Notes on a minibinder against a Pleosporales DUF7770 domain-containing protein

The target is a DUF7770 domain-containing protein from Pleosporales.

Target sequence: MGPLIPGGILSLNHWSIFLLVPGGSVQLNMKNSPDPHSNRGVFEIRDRAYDKPHSAVRMFDLPAKPGVTVDSVEREIRDRKWDQYDMNESGAGCRWWIRTVMRGLAEKNYVEKDKVRALLKALRYNYPKKGKPILLEMKKGVFCSAKT

Starting minibinder, which serves as the first baseline: PDRDDPDASRDRLRRAELAPANPLAFAVVANFLNPDSGQNIKILYARYRAYKDGKISLEEFMEFLRELFEELADQ

Modelled complex:
């Protein structure tokens, strides 16, 4: 038998975005559907009293451009319909969501393009609690806006 | 308690006060496991259905289960 070509080890990692503000942060989080028969994501914006989750294994700080507000980021996400996103059939897709959102925010000058490019390279990996990052195929969901 | 939200009952930052705030940074964070336990259950169910539908292998599903249960046992 030749080498096994796995269909991919599915990542346990969950990625989200925290807007770091005085006194805490605002988390931008694409969540799986509460309906077990639906792959429709639920975009959630939550105010947090912390800036770093305890279970974080990687954290990438990308300085915001001058004039960016929490409100403007939320409006951009909703205007671009990045809150309308379906996970794939195995419930995966958060890395693709992060990639799309962060690239789009860089294109609109919310954040430095160079910092986002570095982030996009890091998104290609699964991060175990112990050991080195493991390159893992990025599973894609589907944005509503991709139909246009 | 939730390790990544240990004080979920604490006064949350008011949304109205935060809407005009100028964030210092976008912190993009990878958690090892989704800190929301309800989300892990939803993902487990989706992975099980994917396995039953032949979209992922038994080996892939079992590896996911192993890692999930090891993390839960560490809590």
């Amino acid at each position: 038998m030749g080498p096994l070509i796995p269909g991919g080890i599915l990542s346990l990692n969950h990625w989200s975005i925290f807007l770091l503000v005085p006194g805490g942060s605002v988390q931008l989080n694409m969540k799986n559907s509460p309906d077990p028969h639906s792959n429709r994501g639920v975009f959630e914006i939550r105010d947090r009293a912390y800036d770093k989750p305890h279970s974080a294994v990687r954290m990438f700080d990308l300085p915001a451009k001058p004039g960016v507000t929490v409100d403007s980021v939320e409006r951009e996400i909703r205007d671009r319909k990045w809150d309308q996103y379906d996970m794939n059939e195995s419930g995966a897709g958060c890395r693709w969501w992060i990639r799309t959102v962060m690239r789009g925010l860089a294109e609109k000058n919310y954040v430095e393009k160079d910092k986002v490019r570095a982030l996009l390279k890091a998104l290609r990996y699964n991060y175990p609690k112990k050991g080195k990052p493991i390159l893992l195929e990025m599973k894609k969901g589907v944005f509503c806006s991709a139909k246009t | 308690p939730d390790r990544d939200d240990p004080d979920a009952s604490r006064d949350r930052l008011r949304r109205a006060e935060l809407a005009p705030a100028n964030p210092l940074a976008f912190a993009v964070v990878a958690n090892f496991l989704n800190p929301d336990s309800g989300q892990n259950i939803k993902i487990l169910y989706a992975r099980y259905r994917a396995y039953k539908d032949g979209k992922i292998s038994l080996e892939e599903f079992m590896e996911f289960l192993r890692e999930l249960f090891e993390e839960l046992a560490d809590q």

Structures and outcomes alike were computed, so every change in binding described here is a prediction and not a measurement.

With N31E, F32P and A46L, predicted binding improved greatly. Position 31 ends the binder's first strand, and E31 kept N31's backbone pairing with the target's H14 and its hydrogen bond to S55, while adding a backbone hydrogen bond to N13. In the next loop, F32 had rested against the target's L12, P128 and K129; P32 touched V57 and K129 instead. On helix 2, A46 hardly reached the target, whereas L46 lay against S90. The larger nonpolar side chain at 46 may have helped, but the three mutations were not separated. All three were carried into the new baseline.

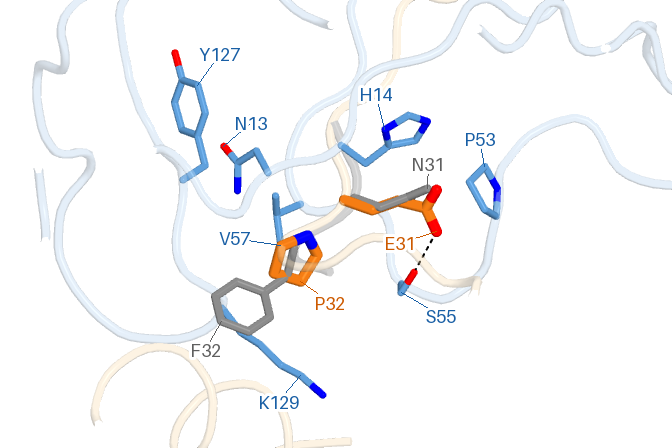
N31E and F32P, with the old side chains in gray, the new ones in orange and the target's N13, H14, P53, S55, V57, Y127 and K129 in blue. In every panel, a dashed line is a polar contact in that particular model; some don't hold up in repeat predictions, and the text doesn't count them.

Owing to A25I, F26L and E67F, the complex was predicted to strengthen clearly. On strand 1, I25 kept A25's contact with the target's L20 and added D61. Its neighbor L26 gave up some of F26's contacts but held L19, A64, M102 and V111. On helix 3, E67 had scarcely met the target, while F67 reached I9, L12, I134 and L136. A likely reason is that a large aromatic side chain suits that nonpolar cluster better than a charged one. These three joined the earlier mutations in the baseline.

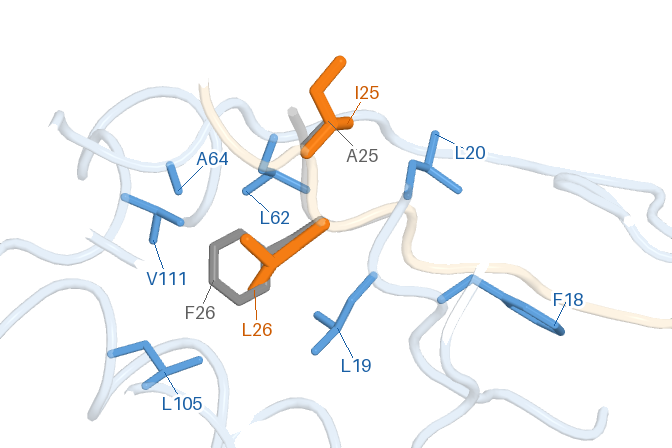
F26L and A25I beside the target's F18, L19, L20, L62, A64, L105 and V111.

Engineered into the baseline, the R47M, F67E and L68K mutations were predicted to loosen binding to the target severely. On helix 3, E67 lost all of F67's contacts, and K68 lost L68's contact with the target's L12. On helix 2, M47 still touched L10 but no longer made R47's side-chain hydrogen bond to the backbone of G8. Two charges replacing nonpolar groups probably hurt here. The whole predicted pose also shifted, which blurs the share of each mutation. The baseline was unchanged.

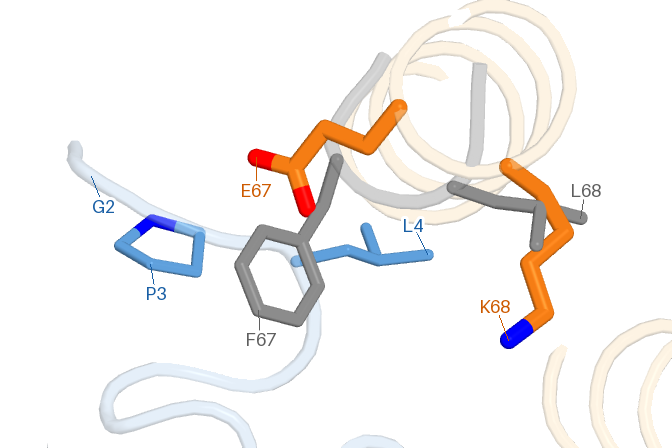
F67E and L68K, with the old binder laid onto the new pose and the target's G2, P3 and L4 drawn.

Here's the takeaway for V28G, P32F and F64K: predicted binding deteriorated severely. V28, in the middle of strand 1, had faced the target's W15, I98, M102 and L119. G28 kept the backbone pairing with F60 but lost all of those side-chain contacts, a plausible cost of having no side chain. F32 regained P128 but lost V57, and on helix 3 K64 hardly touched L12, which F64 had covered. The pose moved as well, and none of the three was kept.

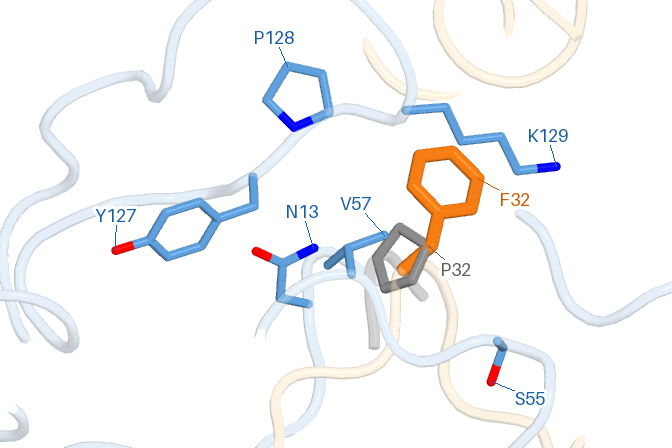
P32F near the target's N13, S55, V57, Y127, P128 and K129.

Where L24T, V29L and N34Q were made, this binder's predicted affinity slipped a long way. L24 sits in the loop leading into strand 1, where it covered the target's L19, V68, T69 and V70. T24 kept only backbone hydrogen bonds, perhaps because threonine is smaller and more polar. L29, on the strand, held all of V29's contacts and added K52, and Q34, in the loop after the strand, still bonded to H14. The baseline stayed as it was.

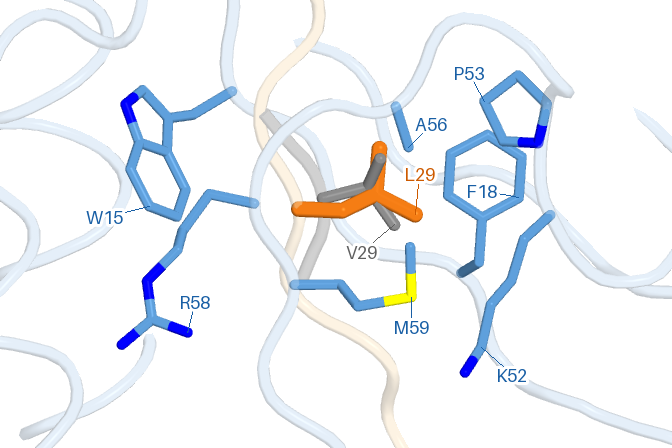
V29L beside the target's W15, F18, K52, P53, A56, R58 and M59.

With I25Q, V28I and N34D, predicted binding weakened greatly. On strand 1, Q25 kept its pairing with the target's L20 but exchanged D61 for P63, while I28 kept V28's contacts and added I17 and L62. In the loop, D34 lost both the hydrogen bond and the packing that N34 had made with H14. The backbone hydrogen bonds from E31 and P32 to N13 disappeared too. The loss around position 34 may matter more than the extra bulk at 28, though the variant cannot settle it. The mutations were dropped.

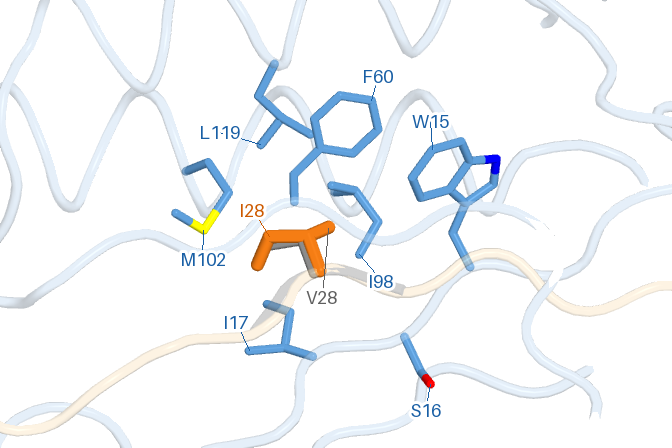
V28I with the target's W15, S16, I17, F60, I98, M102 and L119.

Owing to R15Y, V28I and F64G, the complex was predicted to weaken severely. R15, on helix 1, had touched the target's V21, and Y15 barely met T69. I28 kept every contact of V28 and added I17. On helix 3, G64 gave up F64's contact with L12, and nearby F67 lost I9. The missing side chain at 64 is one plausible cause. The baseline did not change.

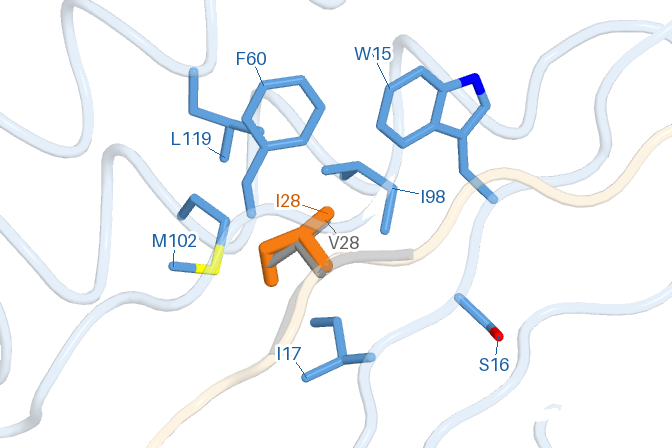
V28I in this variant, with the target's W15, S16, I17, F60, I98, M102 and L119.

Engineered into the baseline, the P32K, Y45K and F67V mutations were predicted to loosen binding to the target greatly. In the loop after strand 1, K32 still touched the target's S55, V57 and K129, but it placed a positive charge near the one on K129. On helix 2, K45 lost Y45's contact with P36. On helix 3, V67 lost everything F67 had held, perhaps because valine is too small to reach. None of these was carried forward.

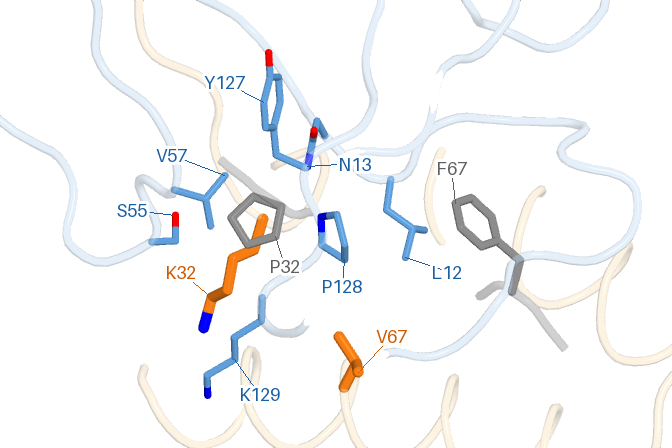
P32K and F67V with the target's L12, N13, S55, V57, Y127, P128 and K129.

Here's the takeaway for A19R, V29L and A30S: predicted binding deteriorated severely. Position 19, in the loop after helix 1, had no steady contact before or after. On strand 1, L29 kept V29's neighbors and added the target's K52, while S30 kept its contact with W15 and gained a hydrogen bond to N13. The contacts do not explain so large a drop. It is a useful reminder that a longer list of contacts need not mean stronger predicted binding. The previous baseline remained.

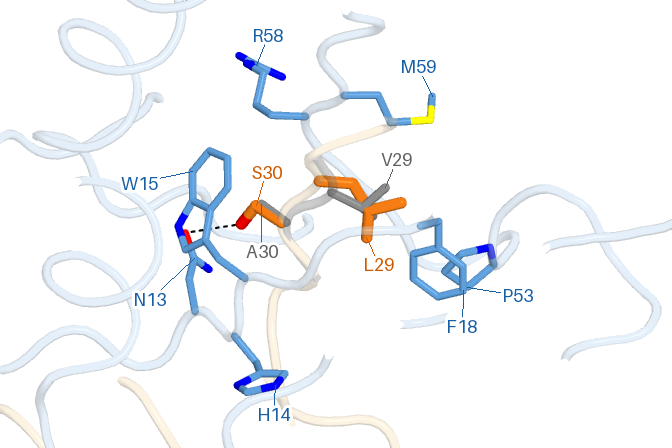
V29L and A30S near the target's N13, H14, W15, F18, P53, R58 and M59.

Where D11G, L33S and K42I were made, this binder's predicted affinity slipped severely. G11, on helix 1, removed a negative charge that had sat near the target's D47. S33, in the loop, still touched L12. On helix 2, K42 had made side-chain hydrogen bonds to the backbone of S33, D35 and S38; I42 lost them and touched P34 instead. A nonpolar side chain cannot replace those bonds, which may account for part of the drop. The mutations were set aside.

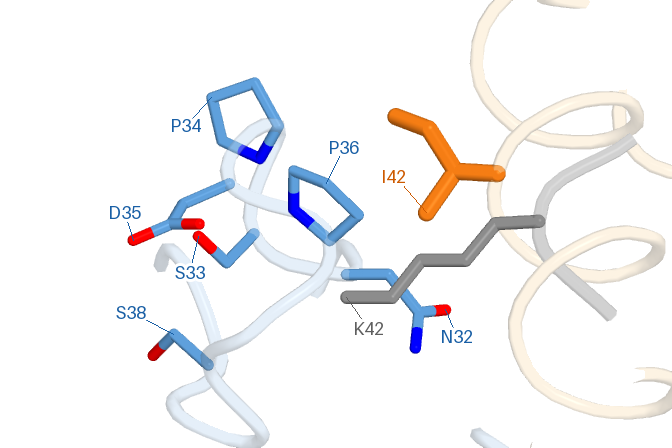
K42I beside the target's N32, S33, P34, D35, P36 and S38.

With R12A, P20A and N34K, predicted binding weakened greatly. R12 on helix 1 and P20 in the following loop had only marginal contact with the target, and their alanines had none. K34 lost N34's hydrogen bond and packing with H14 and barely met S55. The backbone hydrogen bonds of E31 and P32 to N13 went as well. The clearest local loss was therefore at 34, where the longer, charged side chain may fit poorly. The baseline held.

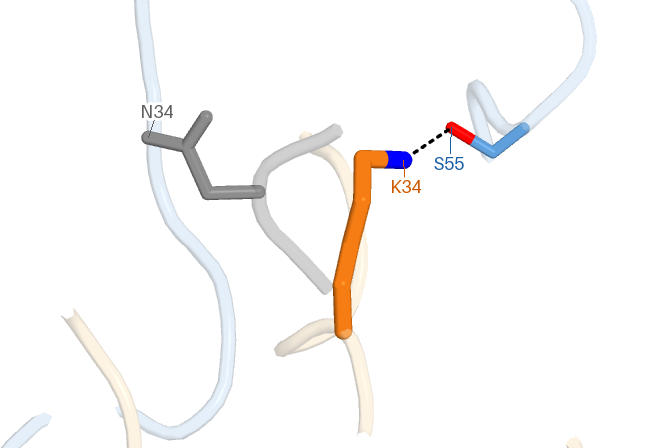
N34K, with the old binder laid onto the new pose and the target's S55 drawn.

Owing to L33Y, N34K and I43V, the complex was predicted to weaken severely. In the loop, Y33 kept L33's contact with the target's L12, reached M1 and gained a backbone pairing. K34 lost H14, and the neighboring backbone bonds to N13 vanished. On helix 2, V43 exchanged I43's contact with G91 for one with M1. The gains at 33 evidently did not make up for the rest, and the loss at 34 is again a reasonable suspect. Nothing was carried forward.

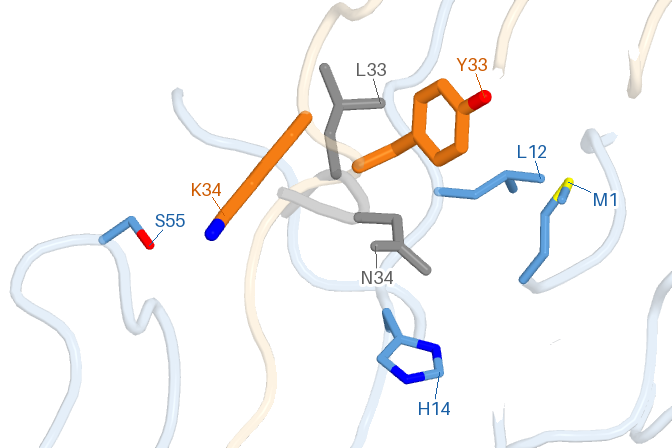
L33Y and N34K with the target's M1, L12, H14 and S55.

Engineered into the baseline, the R12A, L24P and A30L mutations were predicted to loosen binding to the target severely. P24 kept the backbone pairing with the target's A64 but lost L24's contacts with L19, V68, T69 and V70. On strand 1, L30 touched more of the target than A30 had, adding N13, V57, R58 and Y127 to W15. Even so, E31 lost its backbone bond to N13; the extra bulk at 30 may have disturbed the strand's end. The baseline was retained.

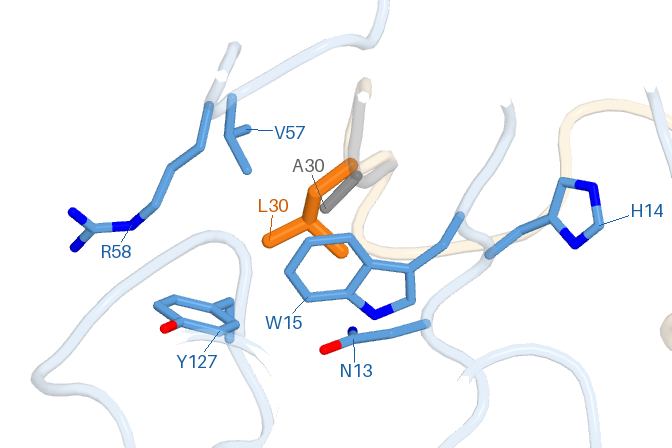
A30L near the target's N13, H14, W15, V57, R58 and Y127.

Here's the takeaway for D2S, P32G and R47H: predicted binding deteriorated greatly. Near the binder's start, D2 had formed a salt bridge with the target's R46, and uncharged S2 could not. In the loop, G32 lost P32's contacts with V57 and K129 and its bonds to N13. On helix 2, H47 touched I9 and L10 but lost R47's bond to the backbone of G8. Several contacts vanished together, so no single cause stands out. The baseline kept D2, P32 and R47.

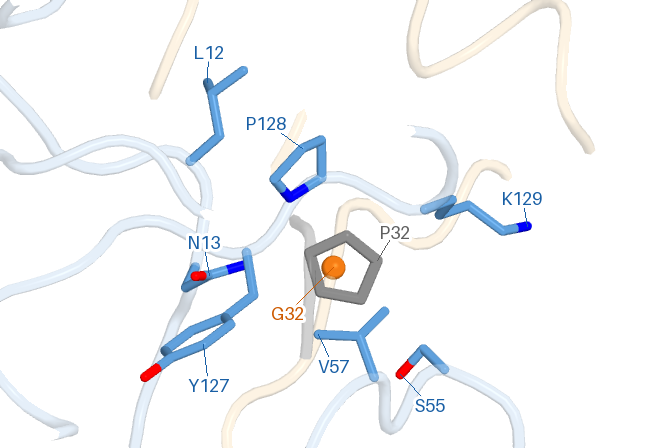
P32G with the target's L12, N13, S55, V57, Y127, P128 and K129.

Where A8H, L24M and E60W were made, this binder's predicted affinity slipped clearly, though not drastically. M24 preserved all of L24's contacts, as might be expected of another flexible nonpolar side chain. H8, on helix 1, met nothing steadily. On helix 3, W60 left the target's G8 for I5, while F67 lost L136. The contacts do not single out a cause. These mutations were not kept.

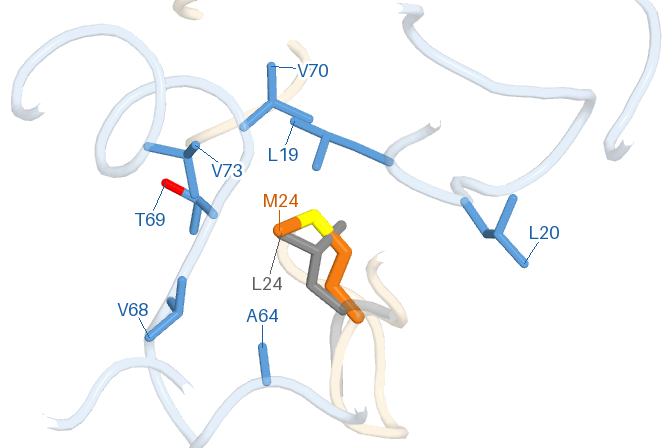
L24M beside the target's L19, L20, A64, V68, T69, V70 and V73.

With R12S, N34E and Y45F, predicted binding weakened severely. On helix 2, F45 kept Y45's contact with the target's P36, and S12 gave up only a marginal one. In the loop, E34 lost H14 entirely, and the adjacent backbone bonds to N13 disappeared. Like aspartate and lysine at this position, glutamate brought a charge where neutral N34 had bonded to H14, which may be the problem. The baseline was unaltered.

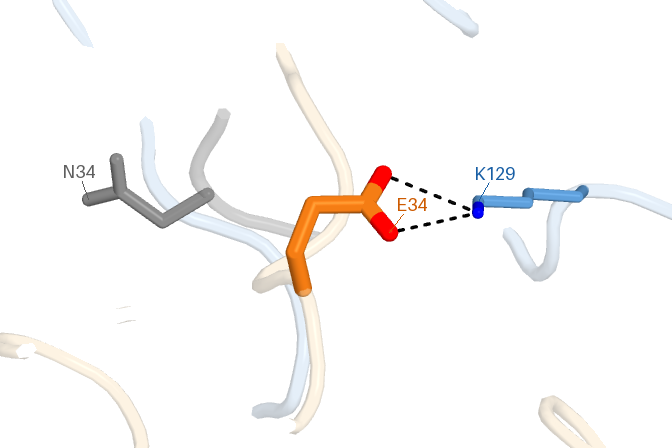
N34E, with the old binder laid onto the new pose and the target's K129 drawn.

Owing to I25L, E31H and F67L, the complex was predicted to weaken clearly, but not severely. On strand 1, L25 added the target's L62 and P63 to I25's contacts, and H31 kept E31's bonds while also touching S55. On helix 3, L67 held only L12 and lost I9, I134 and L136. The smaller, non-aromatic side chain at 67 probably filled that cluster less well. I25, E31 and F67 stayed in the baseline.

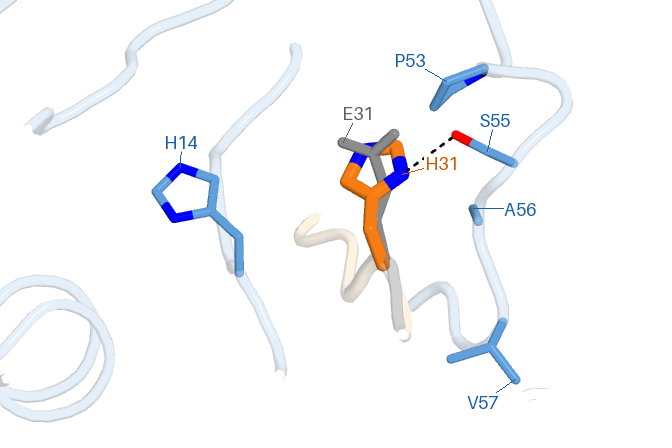
E31H with the target's H14, P53, S55, A56 and V57.

Engineered into the baseline, the A16I, P23L and E31N mutations were predicted to loosen binding to the target severely. A16 on helix 1 and P23 in the loop before strand 1 had only slight contact with the target, while E31 had bonded to N13, H14 and S55. The modelling gave no reliable placement for this variant, so its new contacts cannot be read and the drop cannot be explained from them. The mutations were rejected.

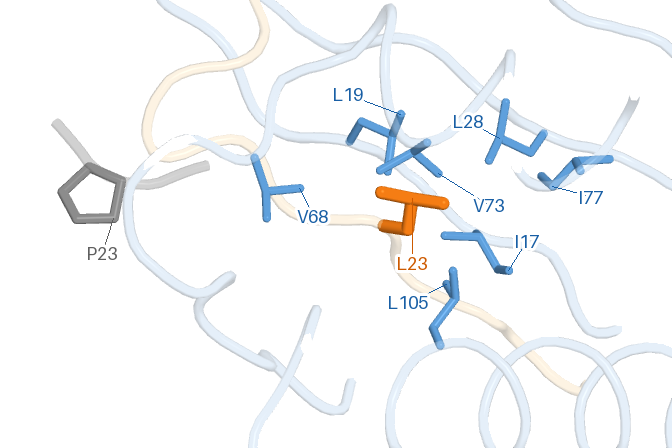
P23L, with the variant laid onto the earlier design's pose and the target's I17, L19, L28, V68, V73, I77 and L105 drawn.

The overall best was therefore the starting binder with N31E, F32P, A46L, A25I, F26L and E67F, predicted to bind far better than the start.

Final sequence: PDRDDPDASRDRLRRAELAPANPLILAVVAEPLNPDSGQNIKILYLRYRAYKDGKISLEEFMEFLRFLFEELADQ

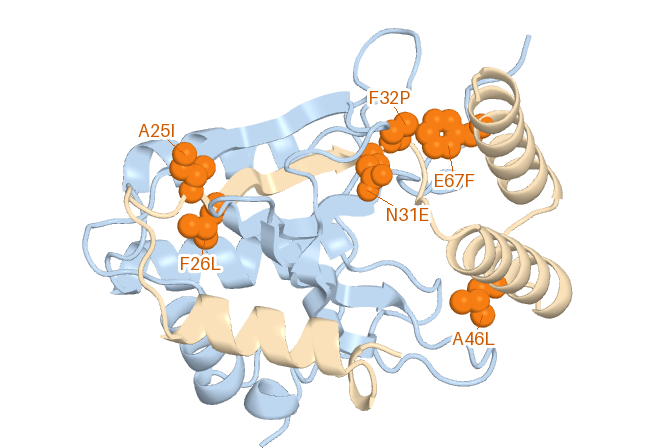
The whole final complex, with the target in pale blue, the binder in pale orange and the side chains that differ from the start as orange spheres.

What does this target want from a binder? The predictions favor a first strand that pairs with the target's own strand residues and carries nonpolar side chains: isoleucine at 25, leucine at 26 and valine at 28. Leucine at 24 covers a nonpolar stretch that threonine and proline left open. On helix 3, phenylalanine at 67 is the best supported choice, since glutamate, valine and leucine all lost contacts there; phenylalanine at 64 and leucine at 68 add nonpolar cover near L12.

Polar groups belong at the edges. The predictions favor glutamate at 31, proline at 32 and neutral asparagine at 34, near N13, H14 and S55, and K42 and R47 on helix 2, where their side chains bond to the target's backbone. Best avoided are charges at 34, 64, 67 and 68, and glycine at 28 or 64. Added bulk at 28, 29 or 30 brought contacts but never a better prediction. Since every variant combined three mutations, these lessons are well-founded suspicions about single positions, not proofs.